# A minibinder for an archaeal phosphoserine phosphatase

A phenylalanine stands out on one helix of this site, with other aromatic side chains and a patch of acidic loops nearby. The target is phosphoserine phosphatase from a Candidatus Helarchaeota archaeon, and the binder is an 89-residue miniprotein. All structures and outcomes here are model predictions, untested by experiment.

Target sequence: MSGIELIDWKMKKMGTFKLVCFDLDGVLTVKDDSWSYIHHNLGVWEQAKEHRKLFFASKINYQQWADLDVGLWKNVSLDKINSIIQQIRVRPHIETVVQELKNRNLISVILSSGLSFFTDYVKNKFGFDFAIANSPIIGENNKLTGEIHVSVSYNDKDSVLQGFLTPYNIKLKDCIAIGDGENDIPLFKEVGFSIAFNPKNEFVAKAADVTVADGDLLEVLSIILSRL

Starting binder: MDEFVDIYAAMSPEFRRQLLAFLRGLGAGKDPEFKSILEQAETGEPREAARAIQSYLKSHPEAREEIRENSESGPESAGSFLVDFLDDF

The predicted pose of the binder on its target:
């Protein structure tokens, strides 16, 4: 069996979709932005707003923005961060969604420009297979160093997911994506099927194959299952 | 001098497009006056576009309230930067 024939056989045997990719903020969590949530709880929101202005004015790039923001958290203990994370409000039915995806051999990924603190919490709590987000560095004393590993920038979710998929020989066309924001549009354009969940504006909704407005994650699940 | 106008003009075209898309999606985006402003902003000089948007929002408190109600903070919404300026308009 040639390499081309083997690849073709595997694609036919595995079906149309292999992976479902979820945004975190607004999709798995209720209305909170994970960065601003930490800034508010630590009392540094006013300083963080100044960094945001620099980014939108194109005076700093995303890595520089992330460095400035996480720098405001230097020496904050992991215990403090964990107490903040535990207050996050998650949407109902996530466990059911994840279990049904597992039952159908679909890989579940959380892909967020947010913080690994939140994506790892949700991943581990509900059993998602992978989470890709931006990771503040924890020092040996269990305190934030003020440094961060940026994995997901503002507009690169499609490139990030493709890079993640390459070792598994999965194409973006084999994926379903769920998101609510403008930074999800590049991914929506590349995946095989996309769902706008409570989209922030009409361009997000128009970029997706289907919109769920005022629905819940069970409606999202129903749509996913209908496309298998 | 005018921080909103300066930041808007310095934005990448992609961020300006995202901000305009947000504004068009509001109920205020259906107002013929604002709709015309937003259409001209797509192809016009950024500083002139920013001044027109600012002037409209200054005179329309209902539009400013709609922005507050529909904006989320953080990096995933270019429209959220407008919230920082609403009290300054």
């Amino acid at each position: 069996m040639s390499g081309i024939e083997l690849i073709d056989w595997k694609m036919k045997k595995m079906g149309t979709f292999k992976l479902v990719c979820f945004d975190l903020d607004g999709v798995l969590t209720v209305k909170d932005d994970s960065w601003s949530y930490i800034h508010h709880n630590l009392g540094v929101w006013e300083q963080a707003k100044e960094h945001r202005k620099l980014f939108f004015a194109s005076k700093i790039n995303y890595q520089q923005w992330a460095d400035l923001d996480v720098g405001l958290w230097k020496n904050v203990s992991l215990d403090k961060i964990n107490s903040i994370i535990q207050q996050i409000r998650v949407r109902p039915h996530i466990e059911t969604v994840v279990q049904e995806l597992k039952n159908r051999n679909l890989i579940s990924v959380i892909l967020s420009s947010g913080l690994s603190f939140f994506t790892d919490y949700v991943k581990n709590k509900f059993g998602f297979d992978f989470a890709i987000a931006n990771s503040p560095i924890i020092g040996e004393n269990n305190k934030l160093t003020g440094e961060i590993h940026v994995s997901v920038s503002y507009n690169d979710k499609d490139s990030v997911l493709q890079g993640f998929l390459t070792p598994y020989n999965i194409k973006l066309k084999d994926c379903i994506a769920i998101g609510d924001g403008e930074n999800d549009i590049p991914l929506f354009k590349e995946v095989g099927f996309s769902i706008a969940f409570n989209p922030k504006n009409e361009f997000v909704a128009k970029a997706a194959d289907v919109t769920v407005a005022d629905g819940d994650l069970l409606e999202v699940l129903s749509i996913i299952l209908s496309r298998l | 001098m005018d921080e909103f106008v300066d930041i808007y003009a310095a934005m990448s075209p992609e961020f300006r497009r995202q901000l305009l898309a947000f504004l068009r999606g509001l109920g205020a985006g259906k107002d013929p006056e604002f709709k015309s402003i937003l259409e001209q902003a797509e192809t016009g000089e950024p500083r002139e576009a920013a001044r027109a948007i600012q002037s409209y929002l200054k005179s329309h408190p209902e539009a400013r309230e709609e922005i507050r109600e529909n904006s989320e903070s953080g990096p995933e919404s270019a429209g959220s930067f407008l919230v920082d300026f609403l009290d300054d308009f």

The phenylalanine is target F56, which meets binder I7, M11, F15 and F81. The binder's loop around positions 72 to 76 faces the acidic patch. Each design mutates the best binder so far, called the parent, and is compared with it.

## The F56 helix and the facing loop

With I7->L and E72->K, design 1 is predicted to grip the target worse. In binder helix 1, I7 rests against target K53, F56 and A57, whereas leucine keeps only K53. In the loop, E72 only grazes target K31, while lysine forms salt bridges with D23 and D180 and a hydrogen bond to the D25 backbone. Binder Q18 also loses touch with target E182. The new charge pairing looks favorable, but may not make up for the lost packing.

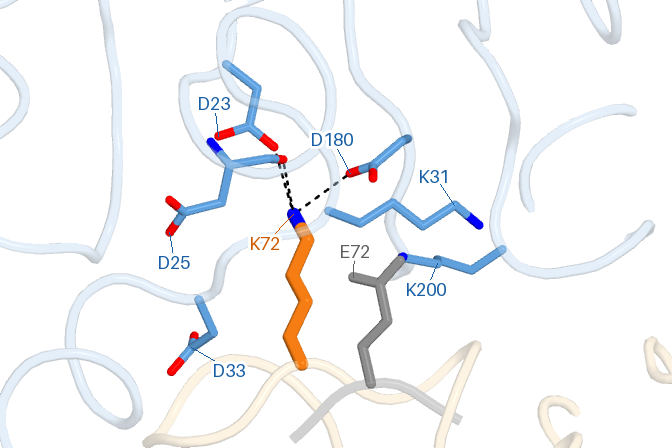
E72->K near target D23, D25, D180 and K200, with the old side chain gray, the new one orange and target residues blue. Each close-up shows one of several predicted models, with close polar atoms joined by dashes; the text counts only contacts that most of the models share.

Design 2, with I7->F and F15->Q, is predicted to fall far short of the parent. It has no reliable bound structure, so its contacts are unknown. F15, in binder helix 2, normally lies against target F55, F56 and Y154. Polar glutamine may suit that aromatic surface poorly, and the larger residue at position 7 may add to the cost.

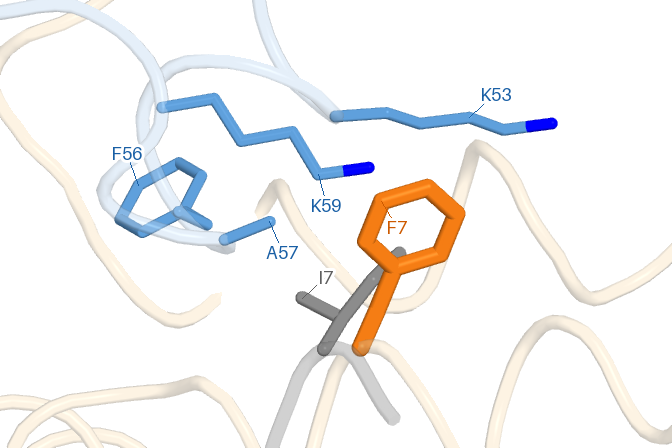
I7->F beside target K53, F56 and A57.

## The aromatic pocket and its surroundings

Following E76->F in design 3, the modelled complex is more stable. The loop glutamate hydrogen-bonds to target S113 and touches N183, but sits near the like charge of D25. Phenylalanine keeps N183 and nestles among F55, Y62, W65 and Y154. Filling an aromatic pocket while removing a repulsion probably outweighs the lost hydrogen bonds, including one from binder Q18 to target Y154. This design becomes the parent.

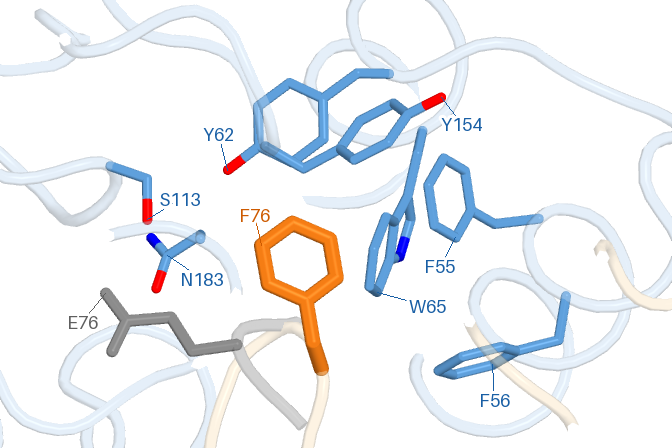
E76->F among target F55, Y62, W65, Y154 and N183.

With A10->I and E72->H, design 4 is expected to bind less tightly. In helix 1, isoleucine touches target A57 just as alanine does, so its bulk finds no new partner. Histidine replaces a repulsion from target D32 with a hydrogen bond and also touches K200. These contacts do not explain the decline, and neither mutation is kept.

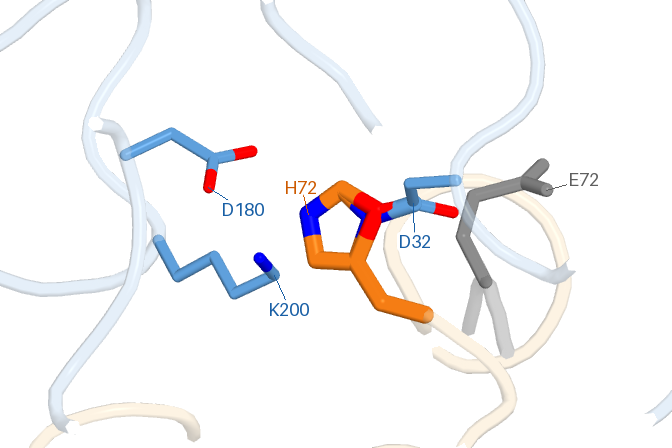
E72->H near target D32, D180 and K200.

In design 5, I7->L alone makes predicted binding weaker. Leucine again keeps target K53 and loses F56 and A57, although binder Q18 regains its hydrogen bond to target Y154. The two side chains are isomers, so the position of the branch seems to matter. This mutation could account for the decline in design 1.

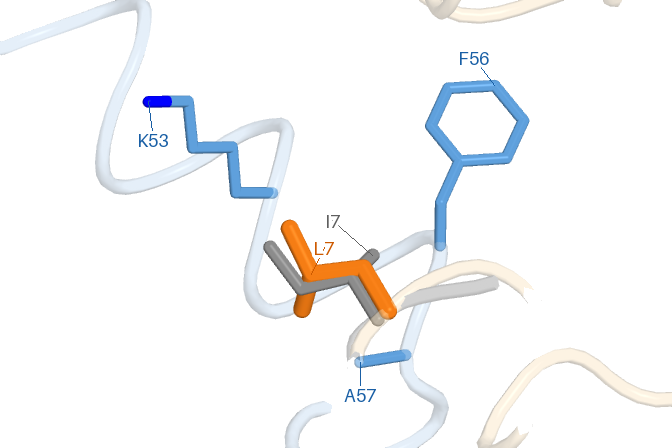
I7->L beside target K53, F56 and A57.

## The charged edges

With E3->D and D84->W, design 6 is predicted to hold the target far worse. The model finds no dependable placement for it. In the parent, E3 of helix 1 forms a salt bridge with target K53, and D84 of helix 6 forms one with R52. Aspartate shortens the first side chain, and tryptophan replaces the second charge with a bulky ring. Both links may be lost, but their shares cannot be separated.

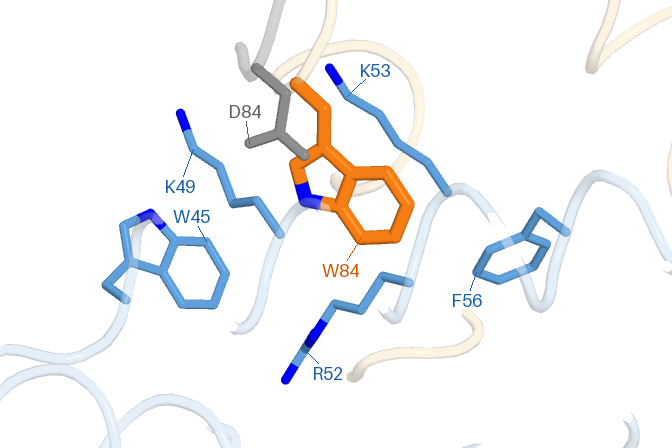
D84->W near target K49, R52 and K53.

Design 7, with E72->Y and S73->E, roughly matches the parent in predicted binding. Tyrosine removes the repulsion from target D32 but only brushes the surface. S73 scarcely reaches target D33, whereas glutamate forms a salt bridge with K200 and comes close to the acidic D180. Binder Q18 regains its bond to target Y154, and binder F76 loses target F55. Gains and losses plausibly cancel, and the parent stays.

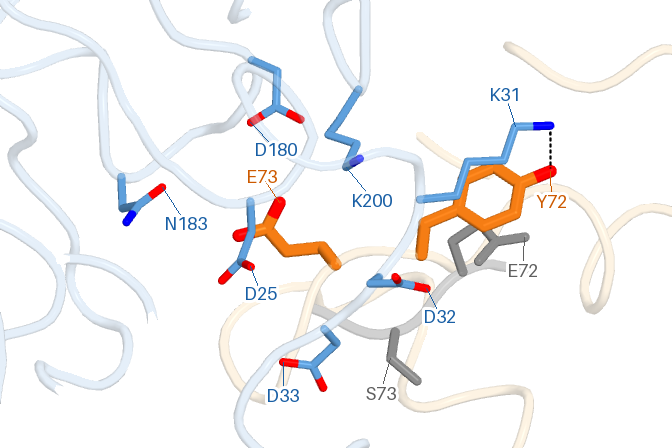
S73->E and E72->Y near target D32, D33, D180 and K200.

## The hydrophobic contacts around F56

Following I7->V and M11->L in design 8, the modelled complex is much less stable. The smaller valine loses target F56 and A57 and hardly reaches K53. Leucine, in the loop after helix 1, still touches F56 as methionine does, while binder F15 loses target F55 and Y154. Together the mutations appear to loosen the hydrophobic cluster.

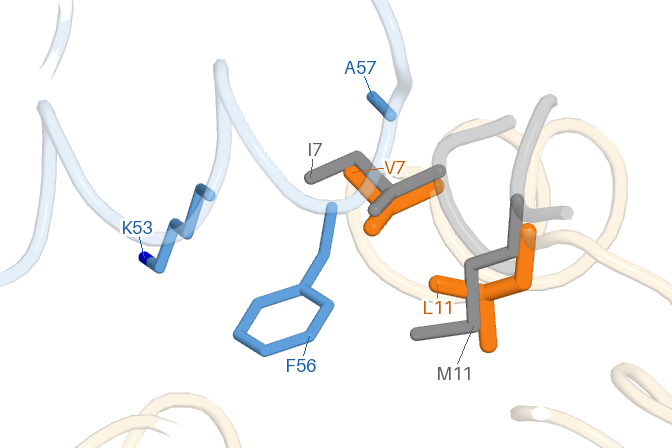
I7->V and M11->L beside target K53, F56 and A57.

With M11->I and F76->H, design 9 is expected to bind far less tightly. No trustworthy complex emerges. Isoleucine puts a branched side chain where flexible methionine meets target F56, and histidine offers a smaller, more polar ring to the pocket around target Y62 and W65. Either could be responsible.

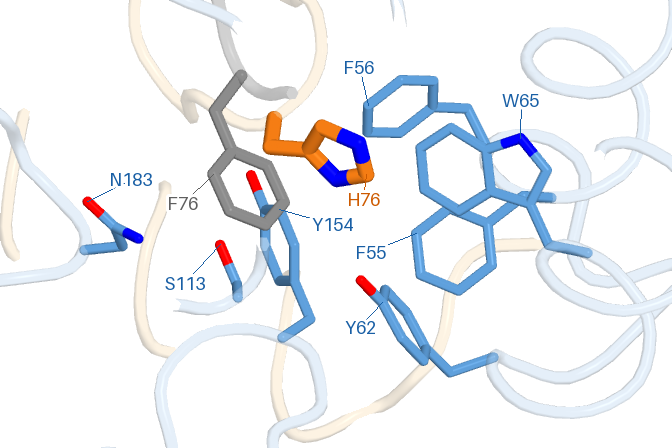
F76->H among target F55, Y62, W65 and Y154.

In design 10, I7->F alone weakens predicted binding. The ring keeps isoleucine's contacts with target K53, F56 and A57. However, binder E3 stops resting against K53 and binder F76 loses F55, while salt bridges appear from binder E72 and D84 to target K200 and K49. The larger side chain may shift how the binder sits, though the contacts give no clear cause.

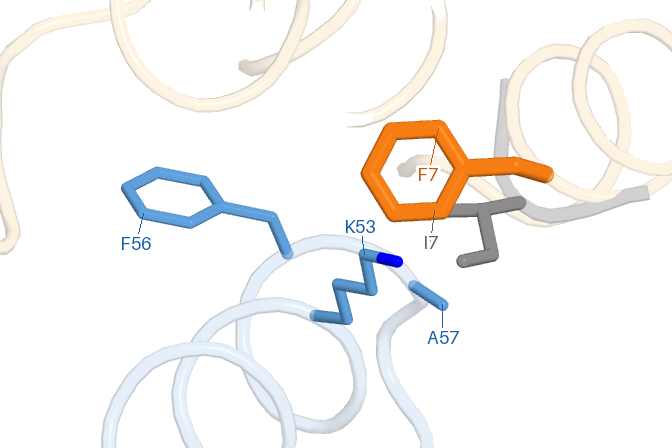
I7->F against target K53, F56 and A57.

## The acidic patch

With M11->T and G74->E, design 11 is predicted to grip the target far worse. Threonine still touches target F56, but binder F15 again loses target F55 and Y154. G74 only skims target D33 and R52, whereas glutamate places a negative charge beside D23, D25 and D180. That repulsion is a likely cost, although the threonine may also contribute.

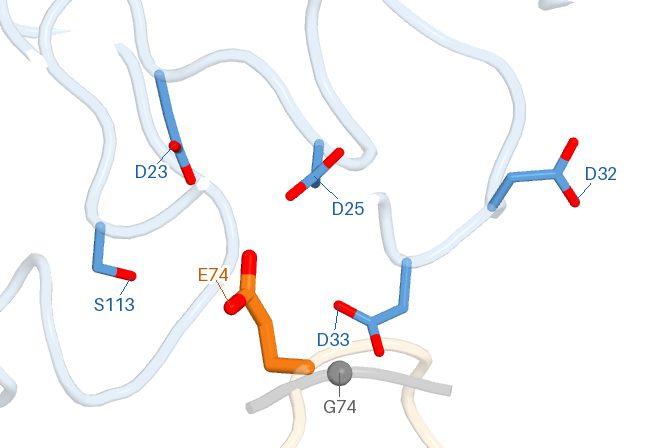
G74->E near target D23, D25, D32 and D33.

Design 12, with E72->D and G74->K, is predicted to outbind the parent. Lysine forms salt bridges with target D23 and D180 and a hydrogen bond to N183. The shorter aspartate escapes the repulsion from D32 and lightly touches G181, E182 and K200, while binder F76 loses target F55. A positive charge among the carboxylates is the plausible source of the gain, though it is not tested alone. Both mutations enter the parent.

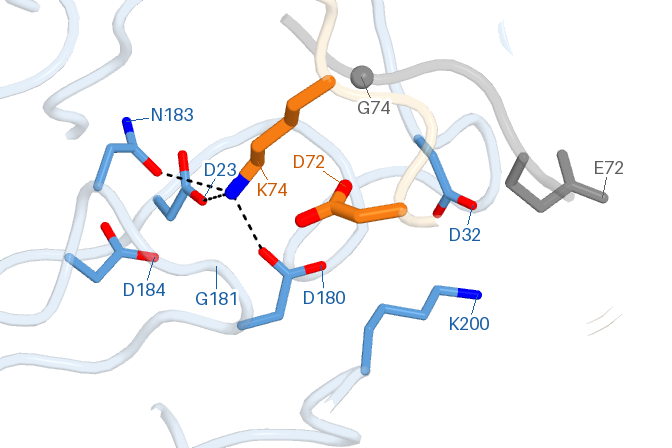
G74->K and E72->D near target D23, D32, D180, N183 and K200.

## Helix 2 and its neighbors

Following I7->F and F15->Q, now repeated on the new parent as design 13, the predicted complex is far less stable. Once more there is no credible bound structure to compare with the parent's packing around target F56. I7->F alone cost less on an earlier parent, which suggests that glutamine adds harm of its own.

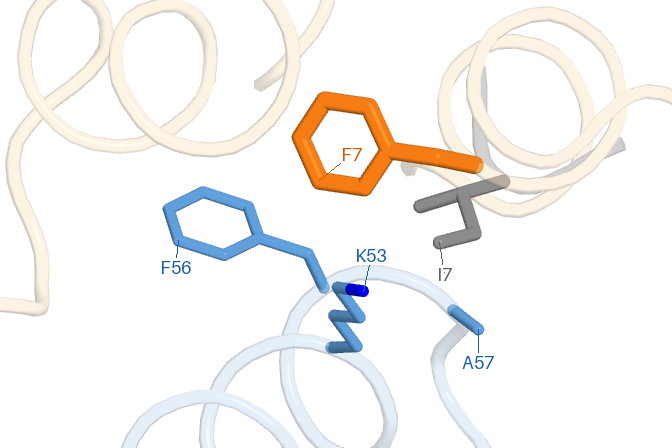
I7->F beside target K53, F56 and A57, with the variant laid onto the earlier design's pose.

With F15->L and A78->V, design 14 is expected to bind more tightly. Leucine keeps target F56 but gives up F55 and Y154. In helix 6, A78 has no lasting target contact, while valine just reaches F56 and E182. Binder A10 loses a backbone hydrogen bond to target S58, and binder F85 loses target K53. The contacts do not explain the gain, but evidently position 15 need not be aromatic. Both mutations carry forward.

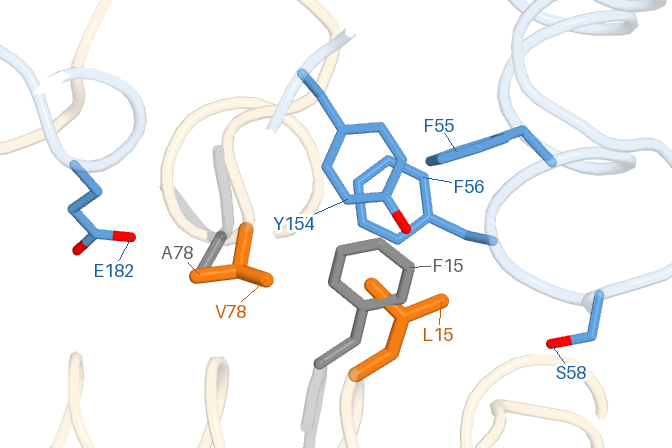
F15->L and A78->V near target F55, F56, Y154 and E182.

In design 15, L15->V and A21->K make predicted binding weaker. Valine still touches target F56, and lysine, further along helix 2, touches F203 as alanine does. Binder P75 gains contact with target W35. The cause is not evident from these contacts, although valine is smaller than leucine and less suited to a helix. The parent is unchanged.

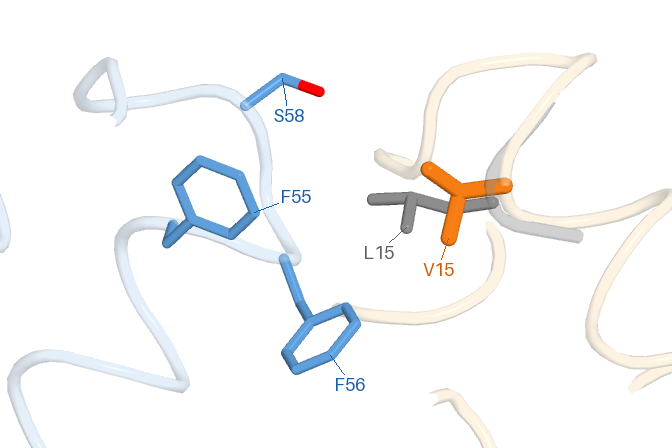
L15->V beside target F55, F56 and S58.

With Q18->R and S71->A, design 16 is predicted to grip the target better. Q18 has no persistent contact in this parent, while arginine lies against target Y154, an arrangement that suits its long, flat-tipped side chain. Alanine gives up serine's faint contact with target K200. Binder N70 now touches target N201, and binder K74 trades packing against N183 for a hydrogen bond to the D32 backbone. Either mutation may help, and both are kept.

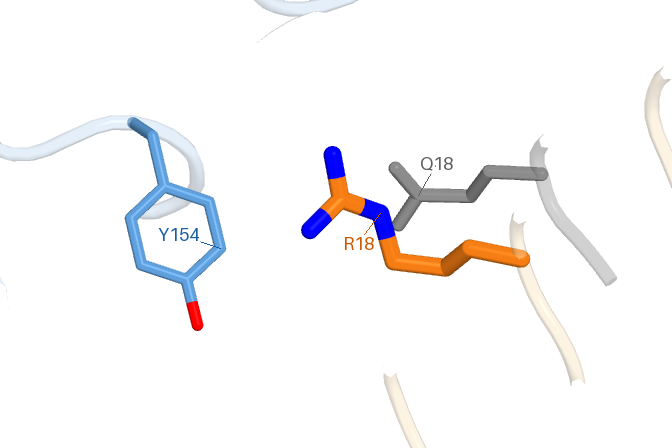
Q18->R beside target Y154.

## The whole interface

Design 16 is the best overall, with far stronger predicted binding than the start and a confidently modelled interface. It carries F15->L, Q18->R, S71->A, E72->D, G74->K, E76->F and A78->V.

Final binder: MDEFVDIYAAMSPELRRRLLAFLRGLGAGKDPEFKSILEQAETGEPREAARAIQSYLKSHPEAREEIRENADSKPFSVGSFLVDFLDDF

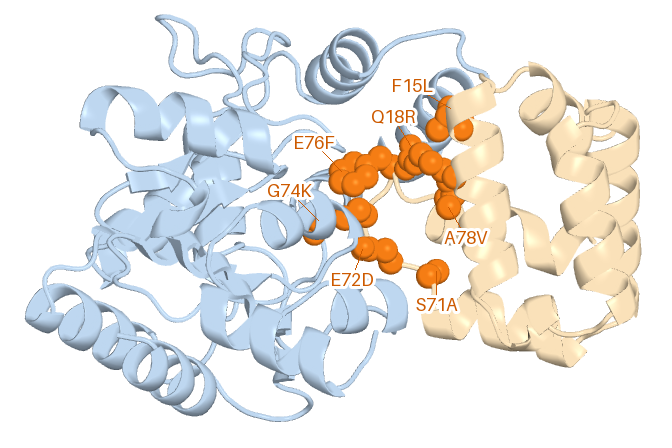
The final complex, with the target pale blue, the binder pale orange and side chains that differ from the start as orange spheres.

The predictions favor a hydrophobic cluster around target F56, built from binder I7, M11, L15 and F81. Isoleucine is preferred at position 7, where both leucine and phenylalanine do worse. Methionine is the safer choice at 11, although its replacements are only tested in pairs. Position 15 accepts leucine or phenylalanine, while designs with glutamine or valine fare worse.

In the binder's loop, the clearest preference is phenylalanine at 76, filling the pocket of target Y62, W65 and Y154. The predictions also favor lysine at 74, which pairs with target D25 in the final model, and disfavor glutamate at either position. At the edges, they support keeping binder E3 and D84 opposite target K53 and R52 and, more tentatively, placing arginine at 18 against target Y154.